The binder covers a patch of strands, glycine-rich loops and helix edges on its target, a metal-dependent hydrolase related to alanyl-tRNA synthetase. It starts out touching this surface mainly through its first helix and the loops at its two ends.

Target sequence: MTTRLFFDNDTLAADVNVLSCTPDGEQFALILQETIFHPQGGGQPSDIGSIGGSPVLHVVQQQNQVVHYVALPVALGKQPAHVDRERRILNTRMHSAGHVIGNIGESYGWLPIKAHHWPGEGRVSFKRAEKQHPIDINIIQTALEQFIDQDLPRQTRIQGNFREIGFGKLPAYACGGTHVCSLRELGHVVIQSISEKKGVMSVNYTID

Starting 77-residue minibinder: RRYLTREEQREAAMARSRIMSSENSIAKEALLNINEYTLEEFAAIMKKNMPGLSDEEIEDMYYQYKDAGDDGLEYYF

The two are predicted to dock like this:
Amino acid sequence: MTTRLFFDNDTLAADVNVLSCTPDGEQFALILQETIFHPQGGGQPSDIGSIGGSPVLHVVQQQNQVVHYVALPVALGKQPAHVDRERRILNTRMHSAGHVIGNIGESYGWLPIKAHHWPGEGRVSFKRAEKQHPIDINIIQTALEQFIDQDLPRQTRIQGNFREIGFGKLPAYACGGTHVCSLRELGHVVIQSISEKKGVMSVNYTID
Amino acid sequence: RRYLTREEQREAAMARSRIMSSENSIAKEALLNINEYTLEEFAAIMKKNMPGLSDEEIEDMYYQYKDAGDDGLEYYF
């Protein structure tokens, strides 16, 4: 079981203990005792960076382990690890924006059921609830801008391995992804379109 | 197909956390490979190996995580 270390957005470097390094095609699969890399999941792309000077190309959750695919072999034991800051920040902003869009849709009676927080491909999907109200791009954009202007702070609750994230007094969602410390960090979020198909409403969004 | 409310999604995530924190390797393997099971098969494994889980918790986990794809057990928002 790979231990995930606690981080805020400023904790992008640490020493890690490499437990194994296994060739896998043109790459090498690393298992660490602990990691600062976010694996692909929760609608968020994986981090990249370096471990022991070897470029980290992709990170996945496989069974009970986090597997780090690197370009060059890495010696076992203590190694420096660095997460790419710009990629982490963009993924983090996309994920937090998706949560707030989910909160907005829910406040209008739309049940959030799935989210995709990949840069350039942001989408939050909703199912119609019993007492929903009409919603459009302008409603979502205005509400989102108001929450950003208020700079609502991240609220984190942890109970064992359970983690939930919310902003200010907005409802929290269970989530293992990375999130901004407060909503002004989202910067400029653009609601691109809304579509509905077979009772599922999808909200597409981007961040510059 | 059943869509969970935010509170049901929260309870499903808490149930998942209890399984993954346990020492029950059979329950963990079933959860990690949830796409290989029908609801009935998954429920039978969970009732035997995690008797503290309610029928509702088991069903909620199944619908929340069965189709998670590449997002795995972290699939949600």

All structures and binding effects here are inferred by computation, not observed. Each trial mutates the baseline, the best design so far. Residues belong to the binder unless marked as the target's.

Problem 1. Could A13K+E29R+F77L weaken the interaction with the target?

Solution. Yes, it likely weakens it greatly, and the baseline stands. Originally, A13 rests on target F162, E29 grazes target Q63, and the terminal F77 nestles against target P112, A115 and Y173. The variant cannot be placed reliably, so its contacts offer no explanation.

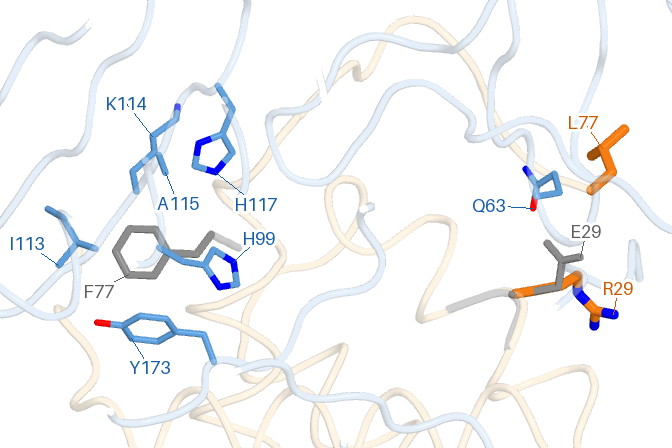
F77L and E29R near target Q63, H99 and Y173, with old side chains gray, new ones orange and target residues blue. These views use one predicted model apiece and draw its polar contacts as dashes; the text counts only contacts that most of the models share.

Problem 2. Does R16Y+E23D+E74P make the binder less effective?

Solution. No, it is predicted to be more effective and becomes the baseline. None of the new residues holds a steady target contact, and E74 only brushed target R4 and nearby glycines. The contacts leave the gain unexplained, though proline may stiffen the tail loop.

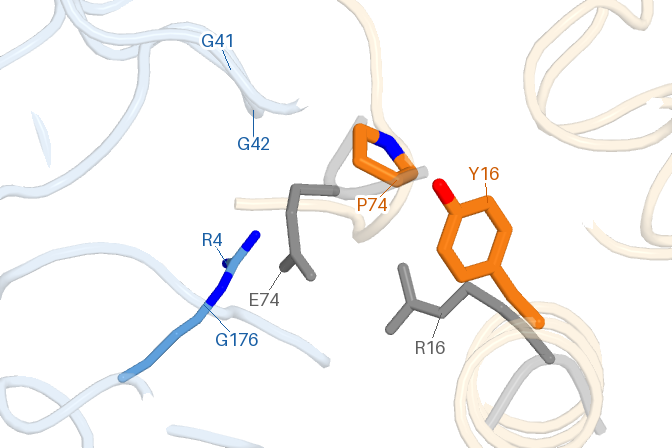
E74P and R16Y, with target R4, G41, G42 and G176.

Problem 3. True or false: K28N+L32T+L73F would cost the binder some binding.

Solution. False; it gains predicted binding, and these mutations carry forward. L73 hardly reached target G42, whereas F73 lies against target P112, K114, A115 and Y173. In the second helix, N28 still meets target N64, and T32 adds a hydrogen bond to the backbone of target Q63. The aromatic ring plausibly fills space better, but its effect is not isolated.

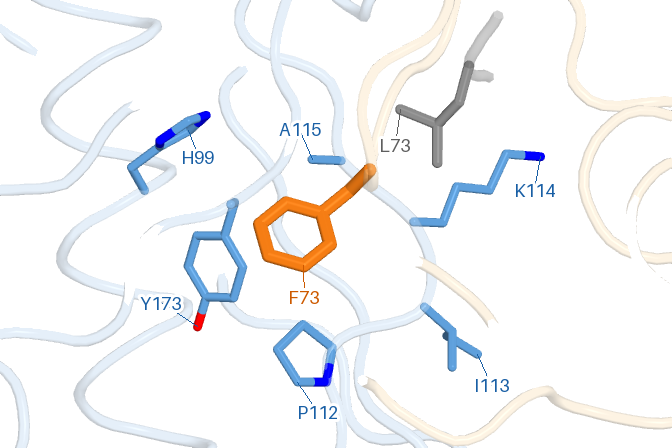
L73F, with target P112, K114, A115 and Y173.

Problem 4. Is binding lost with R10Y+E29K+P74S?

Solution. Yes, predicted binding declines sharply, so the baseline stays. Y10 keeps contact with target F162 but replaces a salt bridge to target E164 with a hydrogen bond. K29 leans on target Q63, and S74 makes only glancing contacts. Losing the charge pair or proline's rigidity may be responsible.

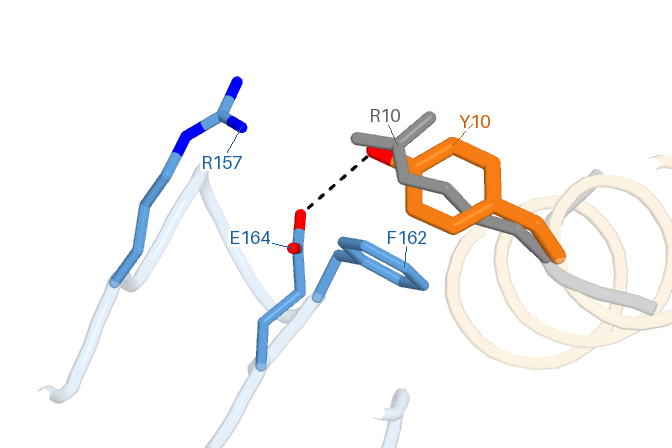
R10Y, with target R157, F162 and E164.

Problem 5. Would the Y3T+A13E+D70F variant outcompete the baseline for the target?

Solution. No, it is expected to lose badly and is dropped. T3 gives up tyrosine's packing against target I113 and K127, while F70 loses hydrogen bonds to target Q40, G42 and G43. E13 brings a charge against nonpolar target F162 and A174, and the binder shifts. Any of these could contribute.

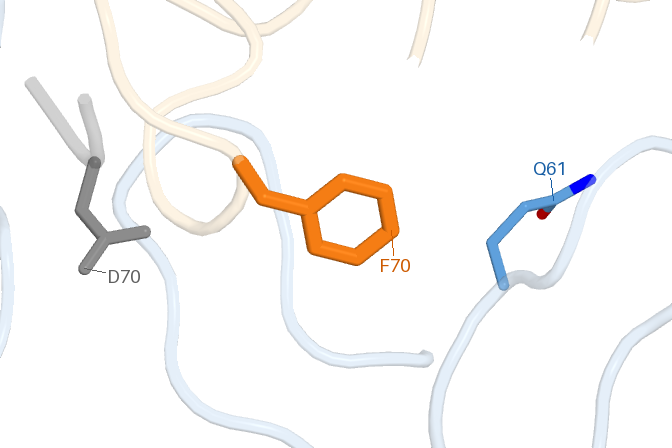
D70F, with target Q61.

Problem 6. Is the R6I+E29D+Y75E variant an improvement over the baseline?

Solution. No, it is predicted to be on par and is not adopted. I6 trades a salt bridge with target E106 for packing against target E106, L111 and P112. D29 hydrogen-bonds to target Q63, and E75 keeps the backbone hydrogen bond to target A174, which needs no ring. Gains and losses may cancel.

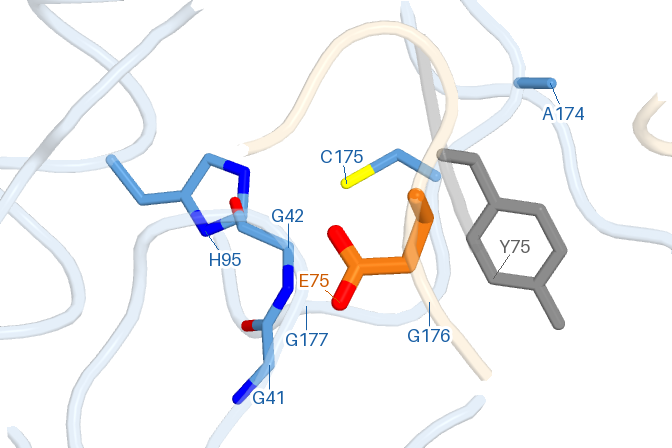
Y75E, with target G42, A174, C175 and G176.

Problem 7. Could L4R+A68K+Y75K weaken the interaction?

Solution. Yes, a severe weakening is predicted, leaving the baseline in place. Positions 4 and 68 have little target contact before or after. K75 loses tyrosine's hold on target N161, A174, C175 and G176, and the binder moves. Since glutamate was tolerated here, a positive charge may suit this spot poorly.

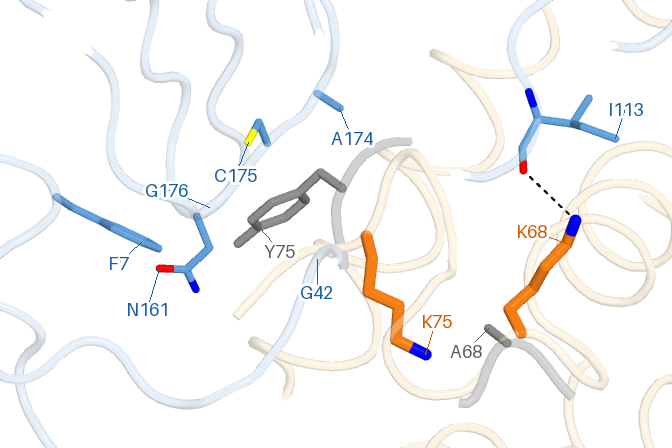
Y75K and A68K, with target N161, A174, C175 and G176.

Problem 8. Does M14I+E29K+Y76Q render the binder less effective?

Solution. No, it is modelled as about equally effective, and the baseline is unchanged. I14 covers target F162 as methionine did, a conservative hydrophobic swap. K29 only skims target Q63, and Q76 gives up packing against target G41 and G42. E29K also appeared in trial 4, so suspicion there falls more on its companions.

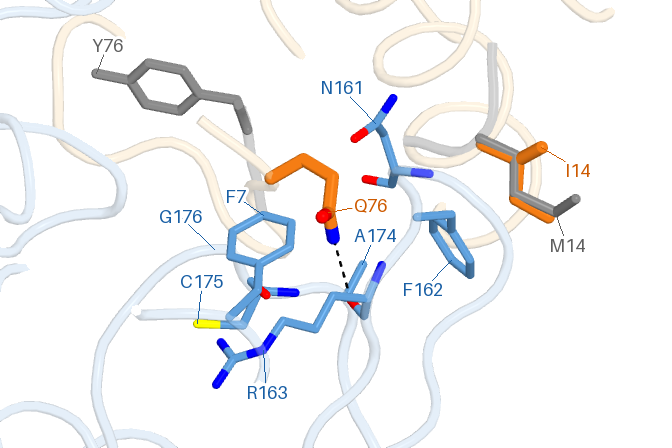
Y76Q and M14I, with target F162, A174, C175 and G176.

Problem 9. True or false: T5D+S25E would cost the binder some binding.

Solution. False; computed binding improves, making this the baseline. Positions 5 and 25 still only brush target L111 and Q63, respectively, but M20 and D23 gain hydrogen bonds to target N64. Acidic residues near the start of a helix often stabilize it, so the benefit may be indirect.

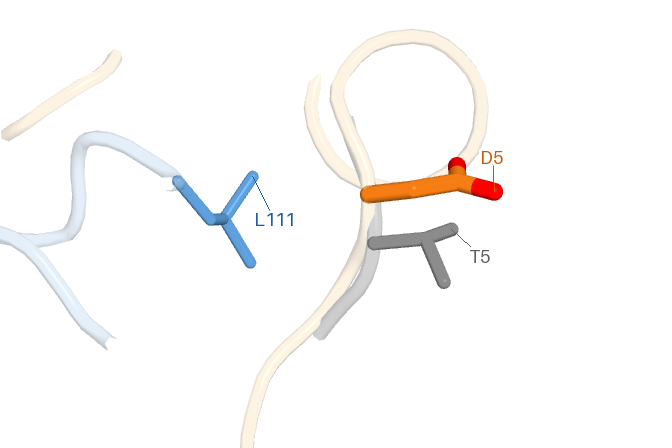
T5D, with target L111.

Problem 10. Is binding lost with L4V+M20S+D71V?

Solution. Yes, predicted binding falls steeply, and the variant is discarded. Valine cannot reproduce the salt bridge from D71 to target R123 or its hydrogen bond to target H116. The short S20 loses methionine's packing across target M1, Q61, Q63 and N64. Either loss could matter, while position 4 stays peripheral.

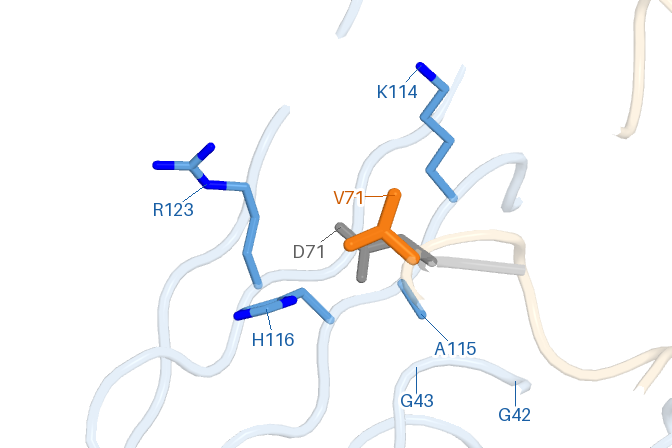
D71V, with target K114, A115, H116 and R123.

Problem 11. Would the Y3K+P74D variant outcompete the baseline?

Solution. No, it is expected to lose by a wide margin and is set aside. K3 still reaches target K127, a like charge, but leaves target I113. D74 gains hydrogen bonds to the backbone of target G176 and G177, while M20 and D23 lose theirs to target N64. New bonds in one place can accompany losses elsewhere.

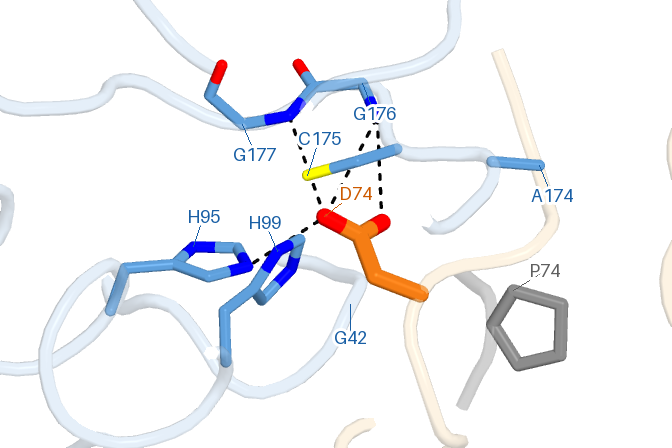
P74D, with target C175, G176 and G177.

Problem 12. Is the A13L+Y16L+F77I variant an improvement over the baseline?

Solution. No, it is a large predicted step backward and is not kept. F77, which in this baseline rests on target R4 and F7, gives way to an isoleucine at target P112 and Y173. L16 has no steady contact. L13 meets target F162 and A174 while S17 loses its grip on target F162, suggesting crowding along the first helix.

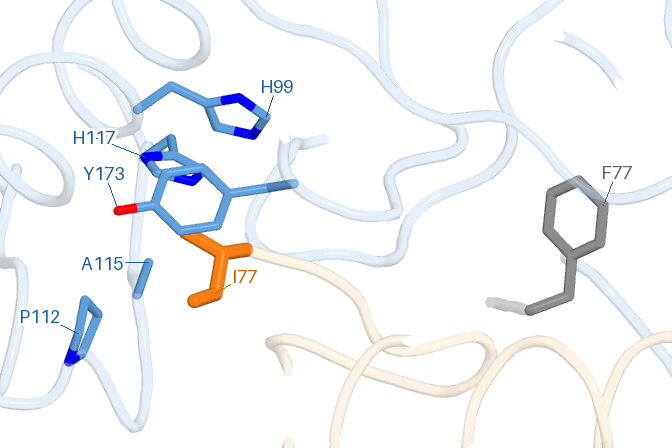
F77I, with target H99, P112 and Y173.

Problem 13. Could D5P+R10S weaken the interaction?

Solution. Yes, it is predicted to weaken it greatly, so the baseline holds. No dependable bound arrangement emerges. D5 hardly contacted the target, but R10 lay across target F162 and paired with target E164. As in trial 4, removing that positive charge is a plausible cause, though not an isolated one.

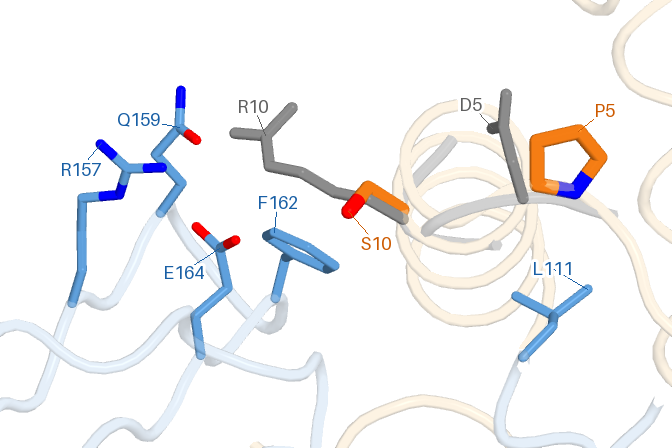
R10S and D5P, with target L111, F162 and E164.

Problem 14. Does D5V+R6T make the binder less effective?

Solution. Yes, it is computed to be far less effective and is rejected. Its position on the target is uncertain. R6 had covered target E106, P171 and Y173, yet trial 6 suggests its salt bridge is dispensable. Threonine may offer too little packing surface, or losing D5 may unsettle the helix.

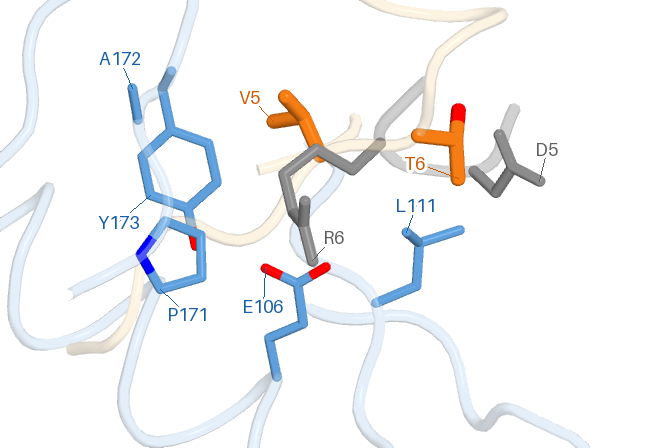
R6T and D5V, with target E106, L111, P171 and Y173.

Problem 15. True or false: D67N+D71E+F77H would cost the binder some binding.

Solution. True, much predicted binding is lost, and the baseline remains. Position 67 still just grazes target K114. E71 keeps the hydrogen bond to target H116 but misses the salt bridge to target R123, so length may matter as well as charge. H77 leaves target R4 and F7 for target G41, another possible cost.

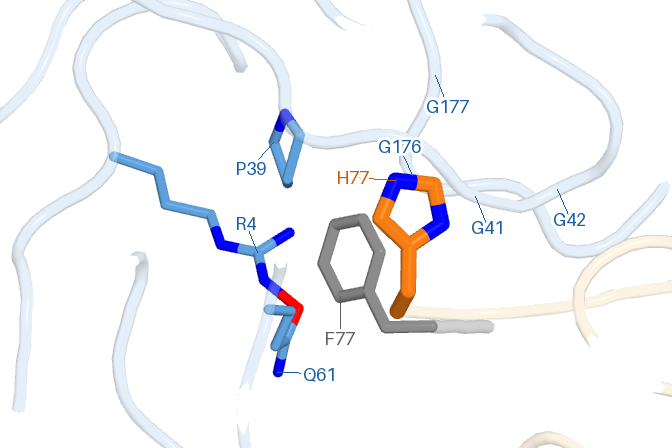
F77H, with target R4, G41 and G42.

Problem 16. Is binding lost with M20K+Y76F+F77Q?

Solution. Yes, modelled binding declines heavily, and nothing carries forward. K20 loses methionine's packing around target Q61 and N64. The binder shifts: F76 moves from target F162 and A174 to a broad patch including target H99, P112 and Y173, while Q77 moves to target G42 and C175. The rearranged tail apparently fails to make up for what is lost.

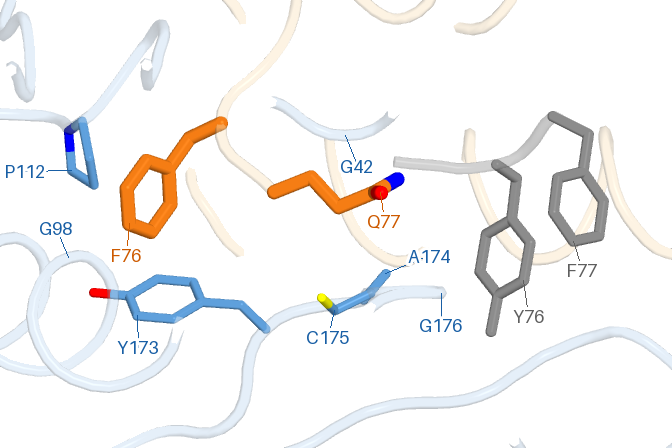
Y76F and F77Q, with target G42, P112, Y173 and C175.

Problem 17. Would the Y3D+D70G+F73V variant outcompete the baseline?

Solution. No, it is expected to fall far behind and is dropped. D3 swaps aromatic packing for a salt bridge to target K127. G70 lets go of target Q40, G42 and G43, and the smaller V73 scarcely reaches the strand that phenylalanine covered. The blame cannot be divided among them.

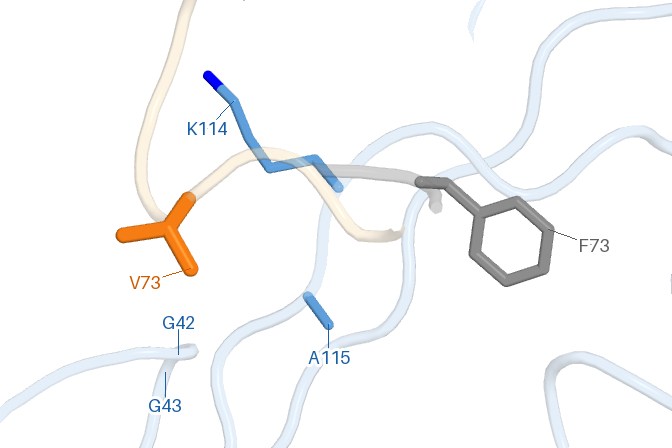
F73V, with target G42, G43, K114 and A115.

Problem 18. Is the Y3E+Y16R+G72D variant an improvement over the baseline?

Solution. No, it is a major predicted setback, and the baseline stands. The variant has no trustworthy placement. It removes the Y3 ring from target I113 and K127, whereas Y16 and G72 made only light contacts. Aspartate might also restrict a tail conformation that glycine allows.

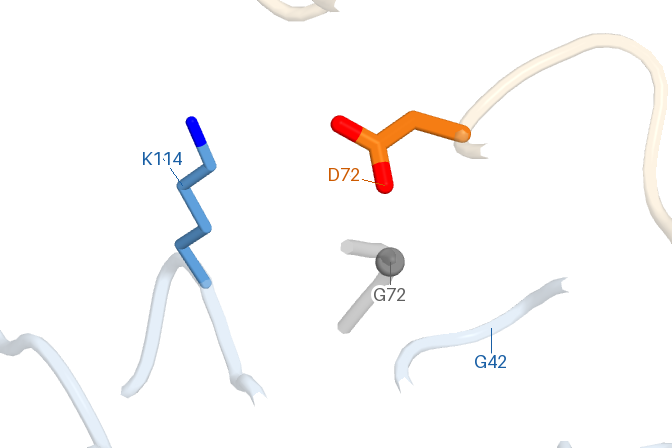
G72D, with target G42 and K114.

The best design overall comes from trial 9 and is predicted to bind far better than the start. It carries T5D+R16Y+E23D+S25E+K28N+L32T+L73F+E74P.

Final sequence: RRYLDREEQREAAMAYSRIMSSDNEIANEALTNINEYTLEEFAAIMKKNMPGLSDEEIEDMYYQYKDAGDDGFPYYF

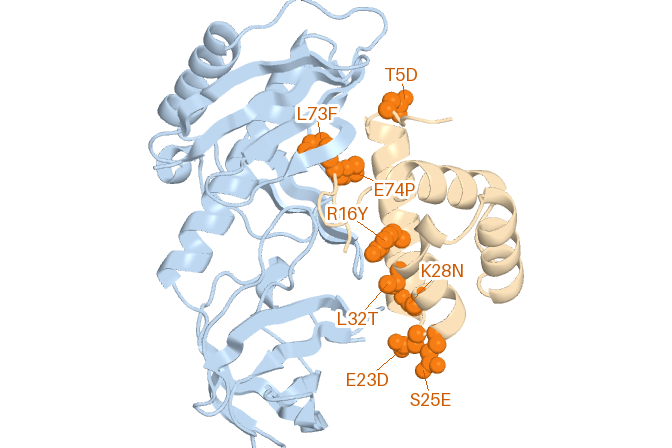
The final complex, with the target pale blue, the binder pale orange and side chains that differ from the start as orange spheres.

The predictions favor a first helix lying over target F162, with arginine at 10 to pair with target E164, a small residue at 13, a hydrophobic one at 14, and serines at 17 and 21 for hydrogen bonds. On either side, they favor tyrosine at 3 against target I113 and K127, and methionine at 20 with polar D23 and N28 around target N64. In the tail, they favor aspartate at 70 for target Q40, aspartate at 71 for target H116 and R123, and phenylalanine at 73 and 77, with proline at 74.

Positions 6, 29, 75 and 76 tolerate some substitutions. The predictions discourage removing the rings at 3, 73 or 77, enlarging 13, replacing R10, M20, D70 or D71, and placing lysine at 75. Because every trial combines mutations, each single-position preference remains an inference.